Mutating a minibinder against a bacterial DUF5615 protein

The target is a bacterial DUF5615 domain-containing protein, possibly just one domain of it.

Target sequence: MKILLDNCVDWRLARSLPDHEVAHARELGWQALTNGRLLTAAEEDGFAVIVTVDKNFRFQQNPDGRSISVVTLSPVLVKLEELLPLIPQLNEVLAKLEAGSFTVIN

Starting binder sequence: MSREEALRRLHALFRDFQNRVGDLFYGDVASREEALREIERAYDRLVAELERVRPALTAEDAAAYRKRIGRLYAFFEELRAQ

Folding the sequences together gives this model.
Amino acid sequence: MKILLDNCVDWRLARSLPDHEVAHARELGWQALTNGRLLTAAEEDGFAVIVTVDKNFRFQQNPDGRSISVVTLSPVLVKLEELLPLIPQLNEVLAKLEAGSFTVIN
Amino acid sequence: MSREEALRRLHALFRDFQNRVGDLFYGDVASREEALREIERAYDRLVAELERVRPALTAEDAAAYRKRIGRLYAFFEELRAQ
Repeated sequence: MKILLDNCVDWRLARSLPDHEVAHARELGWQALTNGRLLTAAEEDGFAVIVTVDKNFRFQQNPDGRSISVVTLSPVLVKLEELLPLIPQLNEVLAKLEAGSFTVIN
Repeated sequence: MSREEALRRLHALFRDFQNRVGDLFYGDVASREEALREIERAYDRLVAELERVRPALTAEDAAAYRKRIGRLYAFFEELRAQ
């Protein structure tokens, strides 16, 4: 599926998602978009899911009714070493992903 | 060559290019000069493959890949200028 990594997600996480089309917000010039604008831009560009570390995303934006979903990775520290252990859970969520869903992984 | 095989080959080459740009971005490279050369080579391989497999692609496929490659190369150019 087509996956967007939000700006604060370490881009190298993409290596753990080899069978997906992955883009990073920085790669697209979207690093400064607000969460609402990011969600709209990603939906319009055909992304199935935004993967973020922003715990407030849920309280700012509701993806319900959209074609795009949001997954929040919630490590203690936002660094690659703490994101990598969450990959198995992320893969499970992606395999069962429903449009417009919101999921937190910790 | 089938469309599916053409897309698989492009996916592999795009990920190689993308991963090398990401390594440069994080400074996870032994030599900046060598990394820059390897990124250009990865880009060249990807562009050459797109041209080679073009007859197996829909116009939509080809346009989508040109857009993806162009966006990532533009980001690489920003990194190179630093």

All structures here are predicted, and every outcome comes from comparing computed interfaces rather than from measurement.

What happens if the starting binder takes Phe14→His and Arg15→Glu, both in helix 1?

Result: Predicted affinity decreases sharply. Binder Arg15 hydrogen-bonds to the backbone of target Ala14, Leu17, Pro18 and His20, while Phe14 only grazes target Glu27. The candidate cannot be placed reliably on the target. Glutamate cannot donate hydrogen bonds to backbone carbonyls, a plausible cause, although His14 may contribute.

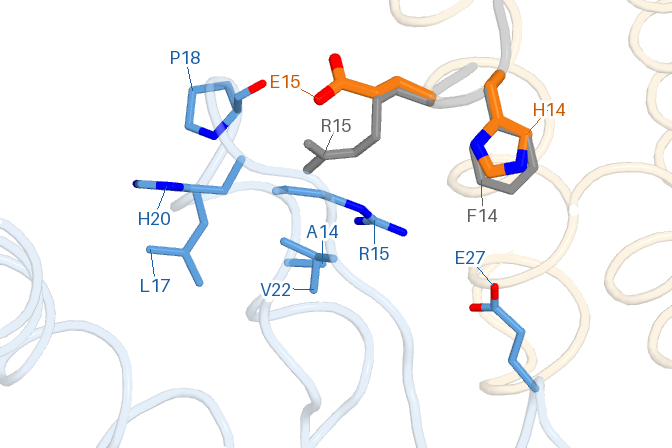
Arg15→Glu and Phe14→His overlaid on the earlier pose, with old side chains gray, new ones orange and target residues, including Ala14, Leu17, Pro18, His20 and Glu27, blue. Throughout, dashed lines are the polar contacts of just the one model drawn; a bond that most other predictions lack is treated as absent in the text.

Does Ala56→His, in helix 2, make a difference?

Result: The mutation is predicted to be harmless, with no real gain. Neither side chain keeps contact with the target, and the starting design remains the current lead.

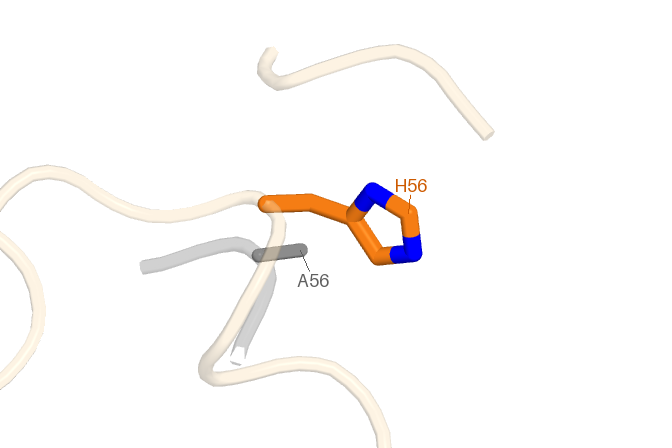
Ala56→His, with no target residue close enough to draw.

How about His11→Trp in helix 1, together with Asp28→Gln in a loop?

Result: The pair is predicted to diminish binding greatly. Binder His11 hydrogen-bonds to the backbone of target Pro18, and Asp28 brushes target Arg12. The candidate's placement is uncertain. Tryptophan may be too bulky here, but the two effects cannot be separated.

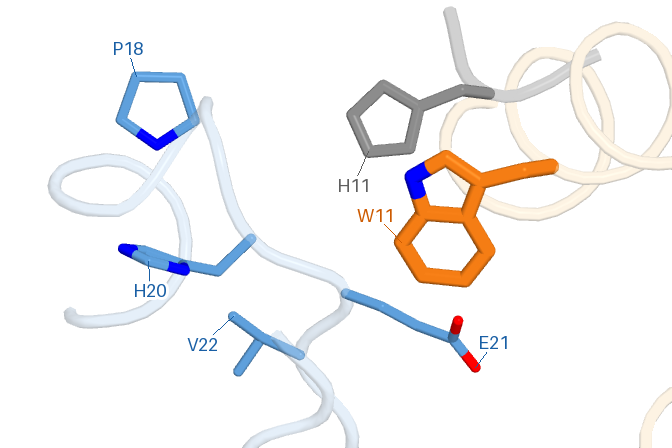
His11→Trp beside target Pro18, His20, Glu21 and Val22.

What would you expect from Glu78→Leu, in helix 3?

Result: A large decrease in predicted affinity follows. Binder Glu78 forms a salt bridge with target Arg26, which uncharged leucine cannot do. That loss may be why no dependable binding arrangement emerges.

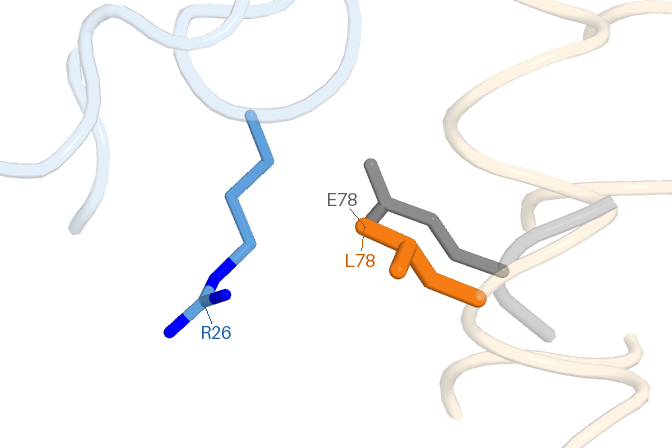
Glu78→Leu beside target Arg26.

And Tyr43→His, in helix 2?

Result: Predicted affinity increases, and this candidate becomes the current lead. Neither residue steadily touches the target. Elsewhere, binder Arg15 loses its hydrogen bond to target Pro18, and binder Tyr26 stops resting against target Asp10. These contacts do not explain the gain.

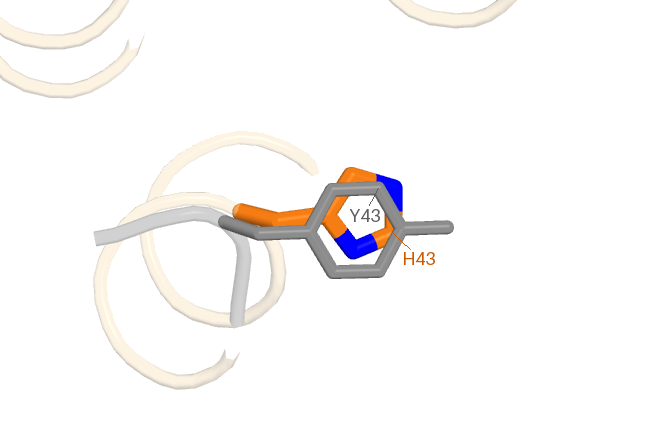
Tyr43→His, with no target residue near enough to show.

With His43 in place, what does Arg68→Asn do in helix 3?

Result: It is predicted to diminish binding. Binder Arg68 lies against target Glu21 and forms a salt bridge with it. The shorter, neutral asparagine offers only a hydrogen bond, probably a poorer match for the carboxylate.

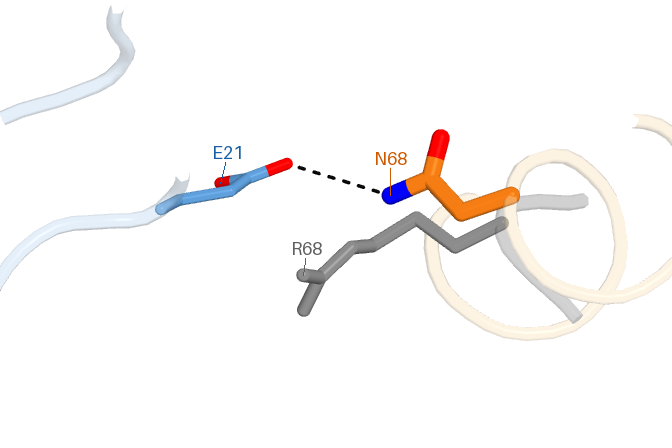
Arg68→Asn beside target Glu21.

Suppose Arg20→Lys in helix 1 comes with Arg54→Val in helix 2. Which way does the prediction go?

Result: Together they are predicted to boost binding, and both join the current lead. Neither position has a lasting target contact before or after, so the cause is unclear and neither mutation can take the credit alone.

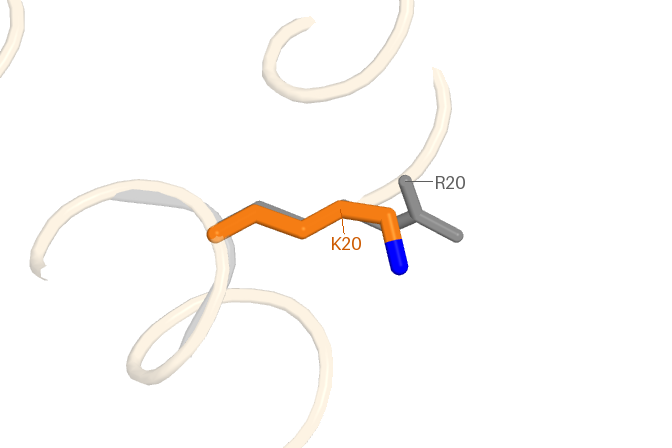
Arg20→Lys, with no target residue in drawing range.

What follows from Lys67→Ala, in helix 3?

Result: Predicted affinity decreases steeply. Alanine gives up the salt bridge from binder Lys67 to target Asp45, and binder Arg71 loses its own bridge to that aspartate. The two positive side chains seem to hold this acidic spot together.

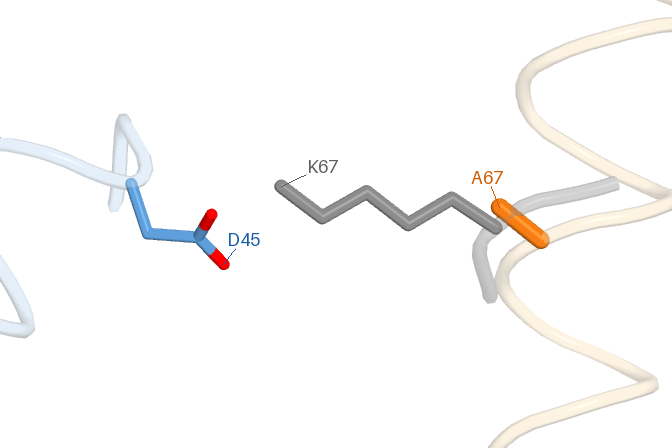
Lys67→Ala beside target Asp45.

How does an aromatic ring fare next door, with Arg68→Tyr?

Result: The mutation is predicted to be very harmful. Tyrosine cannot reproduce arginine's salt bridge to target Glu21, and the modelled complex becomes unreliable. Asparagine also lacks the charge yet costs less, so the rigid ring may fit poorly as well.

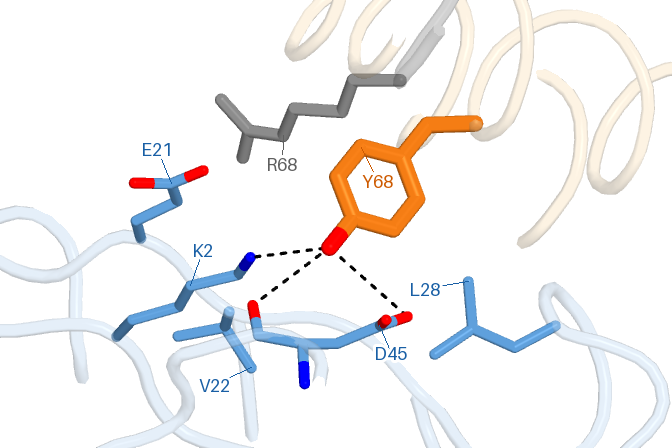
Arg68→Tyr with target Lys2, Glu21, Val22, Leu28 and Asp45.

What if helix 3 keeps its charges, with Arg68→Lys and Arg71→Lys?

Result: Predicted affinity decreases. Binder Lys68 retains the salt bridge to target Glu21 but not the packing, whereas Lys71 still leans on target Leu28 but no longer bridges to Asp45. Binder Arg15 also exchanges its packing against target Pro18 and Val22 for a hydrogen bond to the Pro18 backbone. Arginine's reach and flat tip probably matter at one or both mutated positions.

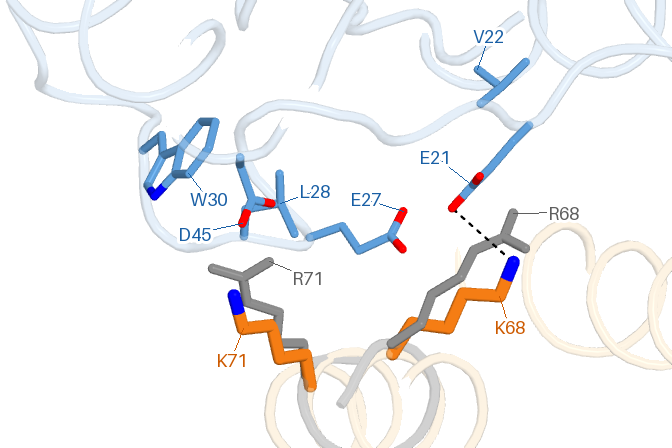
Arg71→Lys and Arg68→Lys among target residues including Glu21, Leu28 and Asp45.

Back in helix 1, what comes of the binder mutation Arg15→Trp?

Result: This candidate is predicted to bind less well. Arginine hydrogen-bonds to the backbone of target Ala14, Leu17 and His20 and rests against Pro18 and Val22. Tryptophan covers target Ala14, Arg15, Leu17 and Pro18 but makes none of those bonds. Surface contact apparently cannot replace several well-aimed donors.

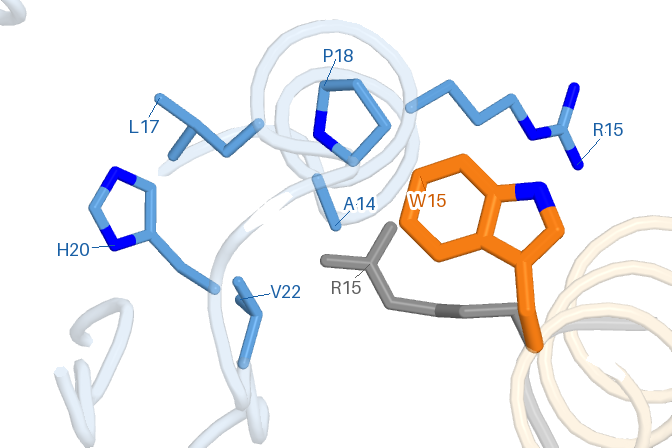
Arg15→Trp with target Ala14, Arg15, Leu17, Pro18, His20 and Val22.

Where does Leu72→Ala, in helix 3, leave the design?

Result: It is predicted to diminish binding severely. Binder Leu72 nestles against target Trp11 and Glu27, while alanine scarcely reaches Glu27. Binder Val21 picks up contact with target Trp11, but binder Phe25 loses it. Binder His11 and Arg15 also lose their holds on target Pro18 and Val22, respectively. The leucine may help seat the wider interface.

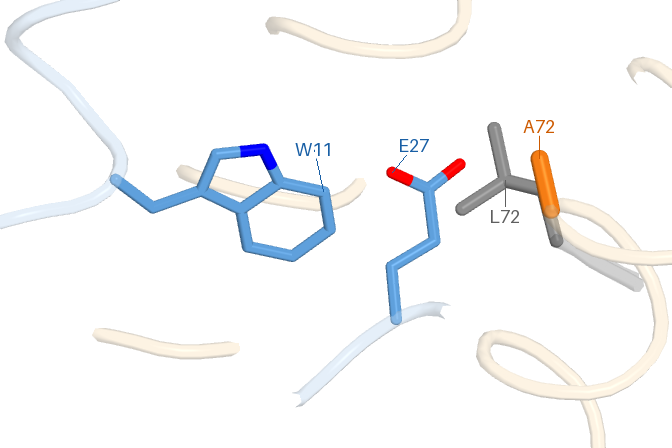
Leu72→Ala beside target Trp11 and Glu27.

One turn along the helix, what is the effect of Phe75→Met?

Result: The mutation is predicted to be harmful. Binder Phe75 touches target Trp11, Arg26 and Glu27, and methionine keeps only the first two. A flexible chain probably fills this space less fully than a flat ring.

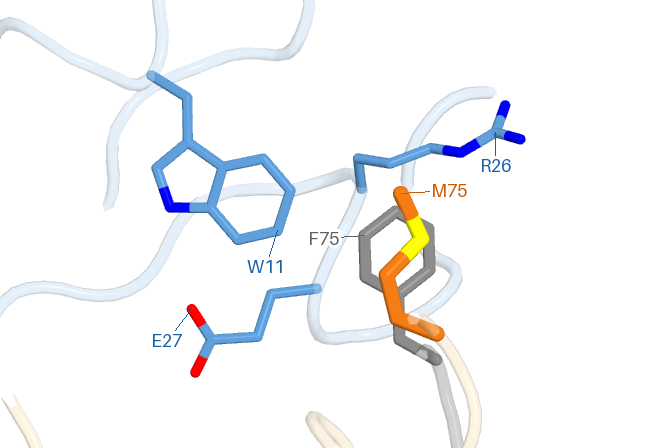
Phe75→Met with target Trp11, Arg26 and Glu27.

What if helices 1 and 3 trade rings, through His11→Phe and Phe75→His?

Result: Predicted affinity decreases greatly. Binder Phe11 contacts target His20 but cannot make histidine's hydrogen bond to Pro18. Binder His75 keeps target Trp11 and Arg26 but loses Glu27. Binder Val21 again replaces Phe25 against target Trp11, and binder Arg15 loses its packing with target Pro18 and Val22. Either mutation, or both, could be responsible.

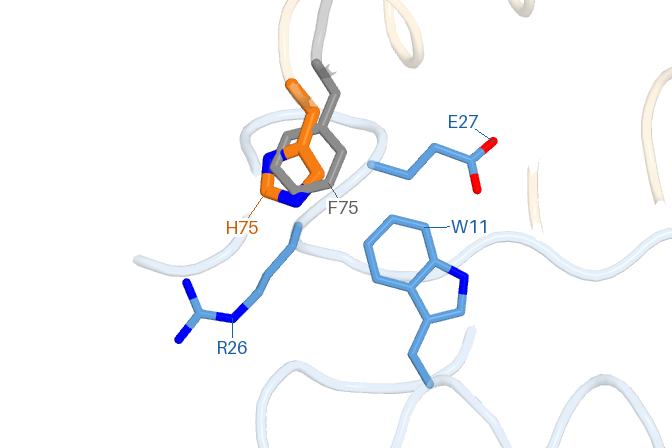
Phe75→His with target Trp11, Arg26 and Glu27.

How does Phe75→Tyr do alongside Asp28→Arg in the loop?

Result: The combination is predicted to be highly harmful. With no trustworthy placement, its contacts are unknown. Tyrosine adds a hydroxyl where phenylalanine fits against target Trp11, Arg26 and Glu27, and arginine puts a positive charge where aspartate skims target Arg12. Crowding and repulsion are both possible.

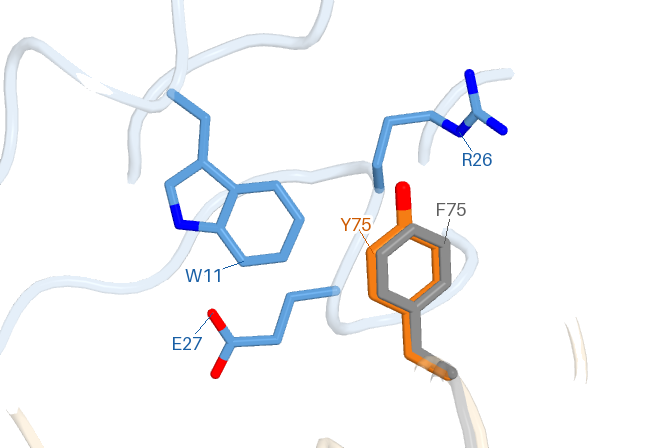
Phe75→Tyr overlaid on the earlier pose, with target Trp11, Arg26 and Glu27.

What do you make of Gly22→Val, in helix 1?

Result: Predicted affinity increases greatly, making this candidate the current lead. Binder Gly22 hardly meets target Trp11 and Arg15, whereas valine presses against target Trp11 and Arg12. Binder Tyr26 gains a hydrogen bond to target Asp10, while binder Gln18 loses its packing with target Trp11. Valine probably fills a gap beside the indole ring with nonpolar surface.

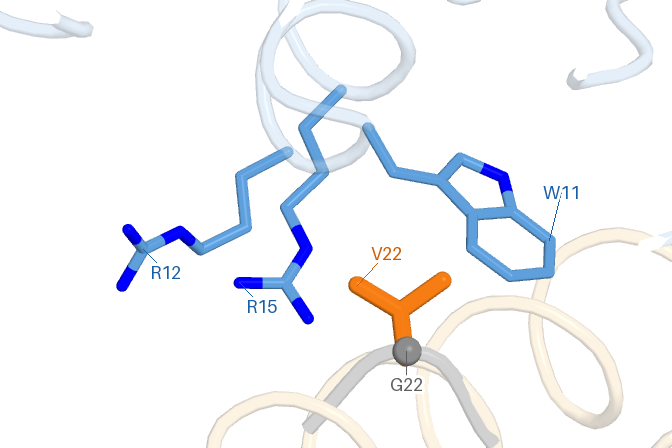
Gly22→Val with target Trp11, Arg12 and Arg15.

The best design overall carries Arg20→Lys, Gly22→Val, Tyr43→His and Arg54→Val. Its complex is modelled with confidence, and it is predicted to bind far better than the start.

Final binder sequence: MSREEALRRLHALFRDFQNKVVDLFYGDVASREEALREIERAHDRLVAELERVVPALTAEDAAAYRKRIGRLYAFFEELRAQ

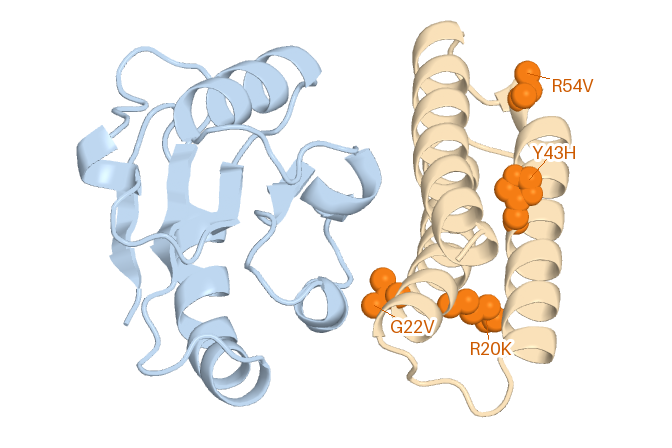
The whole final complex, with the target pale blue, the binder pale orange and side chains that differ from the start as orange spheres.

So what does this target want from a binder? The predictions favor surrounding target Trp11 with nonpolar and aromatic side chains from helices 1 and 3: Val22, Phe25, Tyr26, Leu72 and Phe75. They also favor hydrogen bonds to the target's exposed backbone, supplied by binder His11, Gln18, Tyr26 and especially Arg15.

Around that core, they favor complementary charges. Binder Lys67 and Arg71 pair with target Asp45, binder Arg68 with target Glu21, and binder Asp23 and Asp28 with target Arg15 and Arg12, respectively. Glutamate is preferred to leucine at binder position 78 in the starting design, although its bridge to target Arg26 is absent from the final contacts.

The predictions argue against neutralizing binder positions 67, 68 or 78, shrinking Leu72, replacing Phe75, or trading the hydrogen bonds of Arg15 for bulk. They favor keeping those anchors and adding a compact nonpolar side chain where there is room beside target Trp11.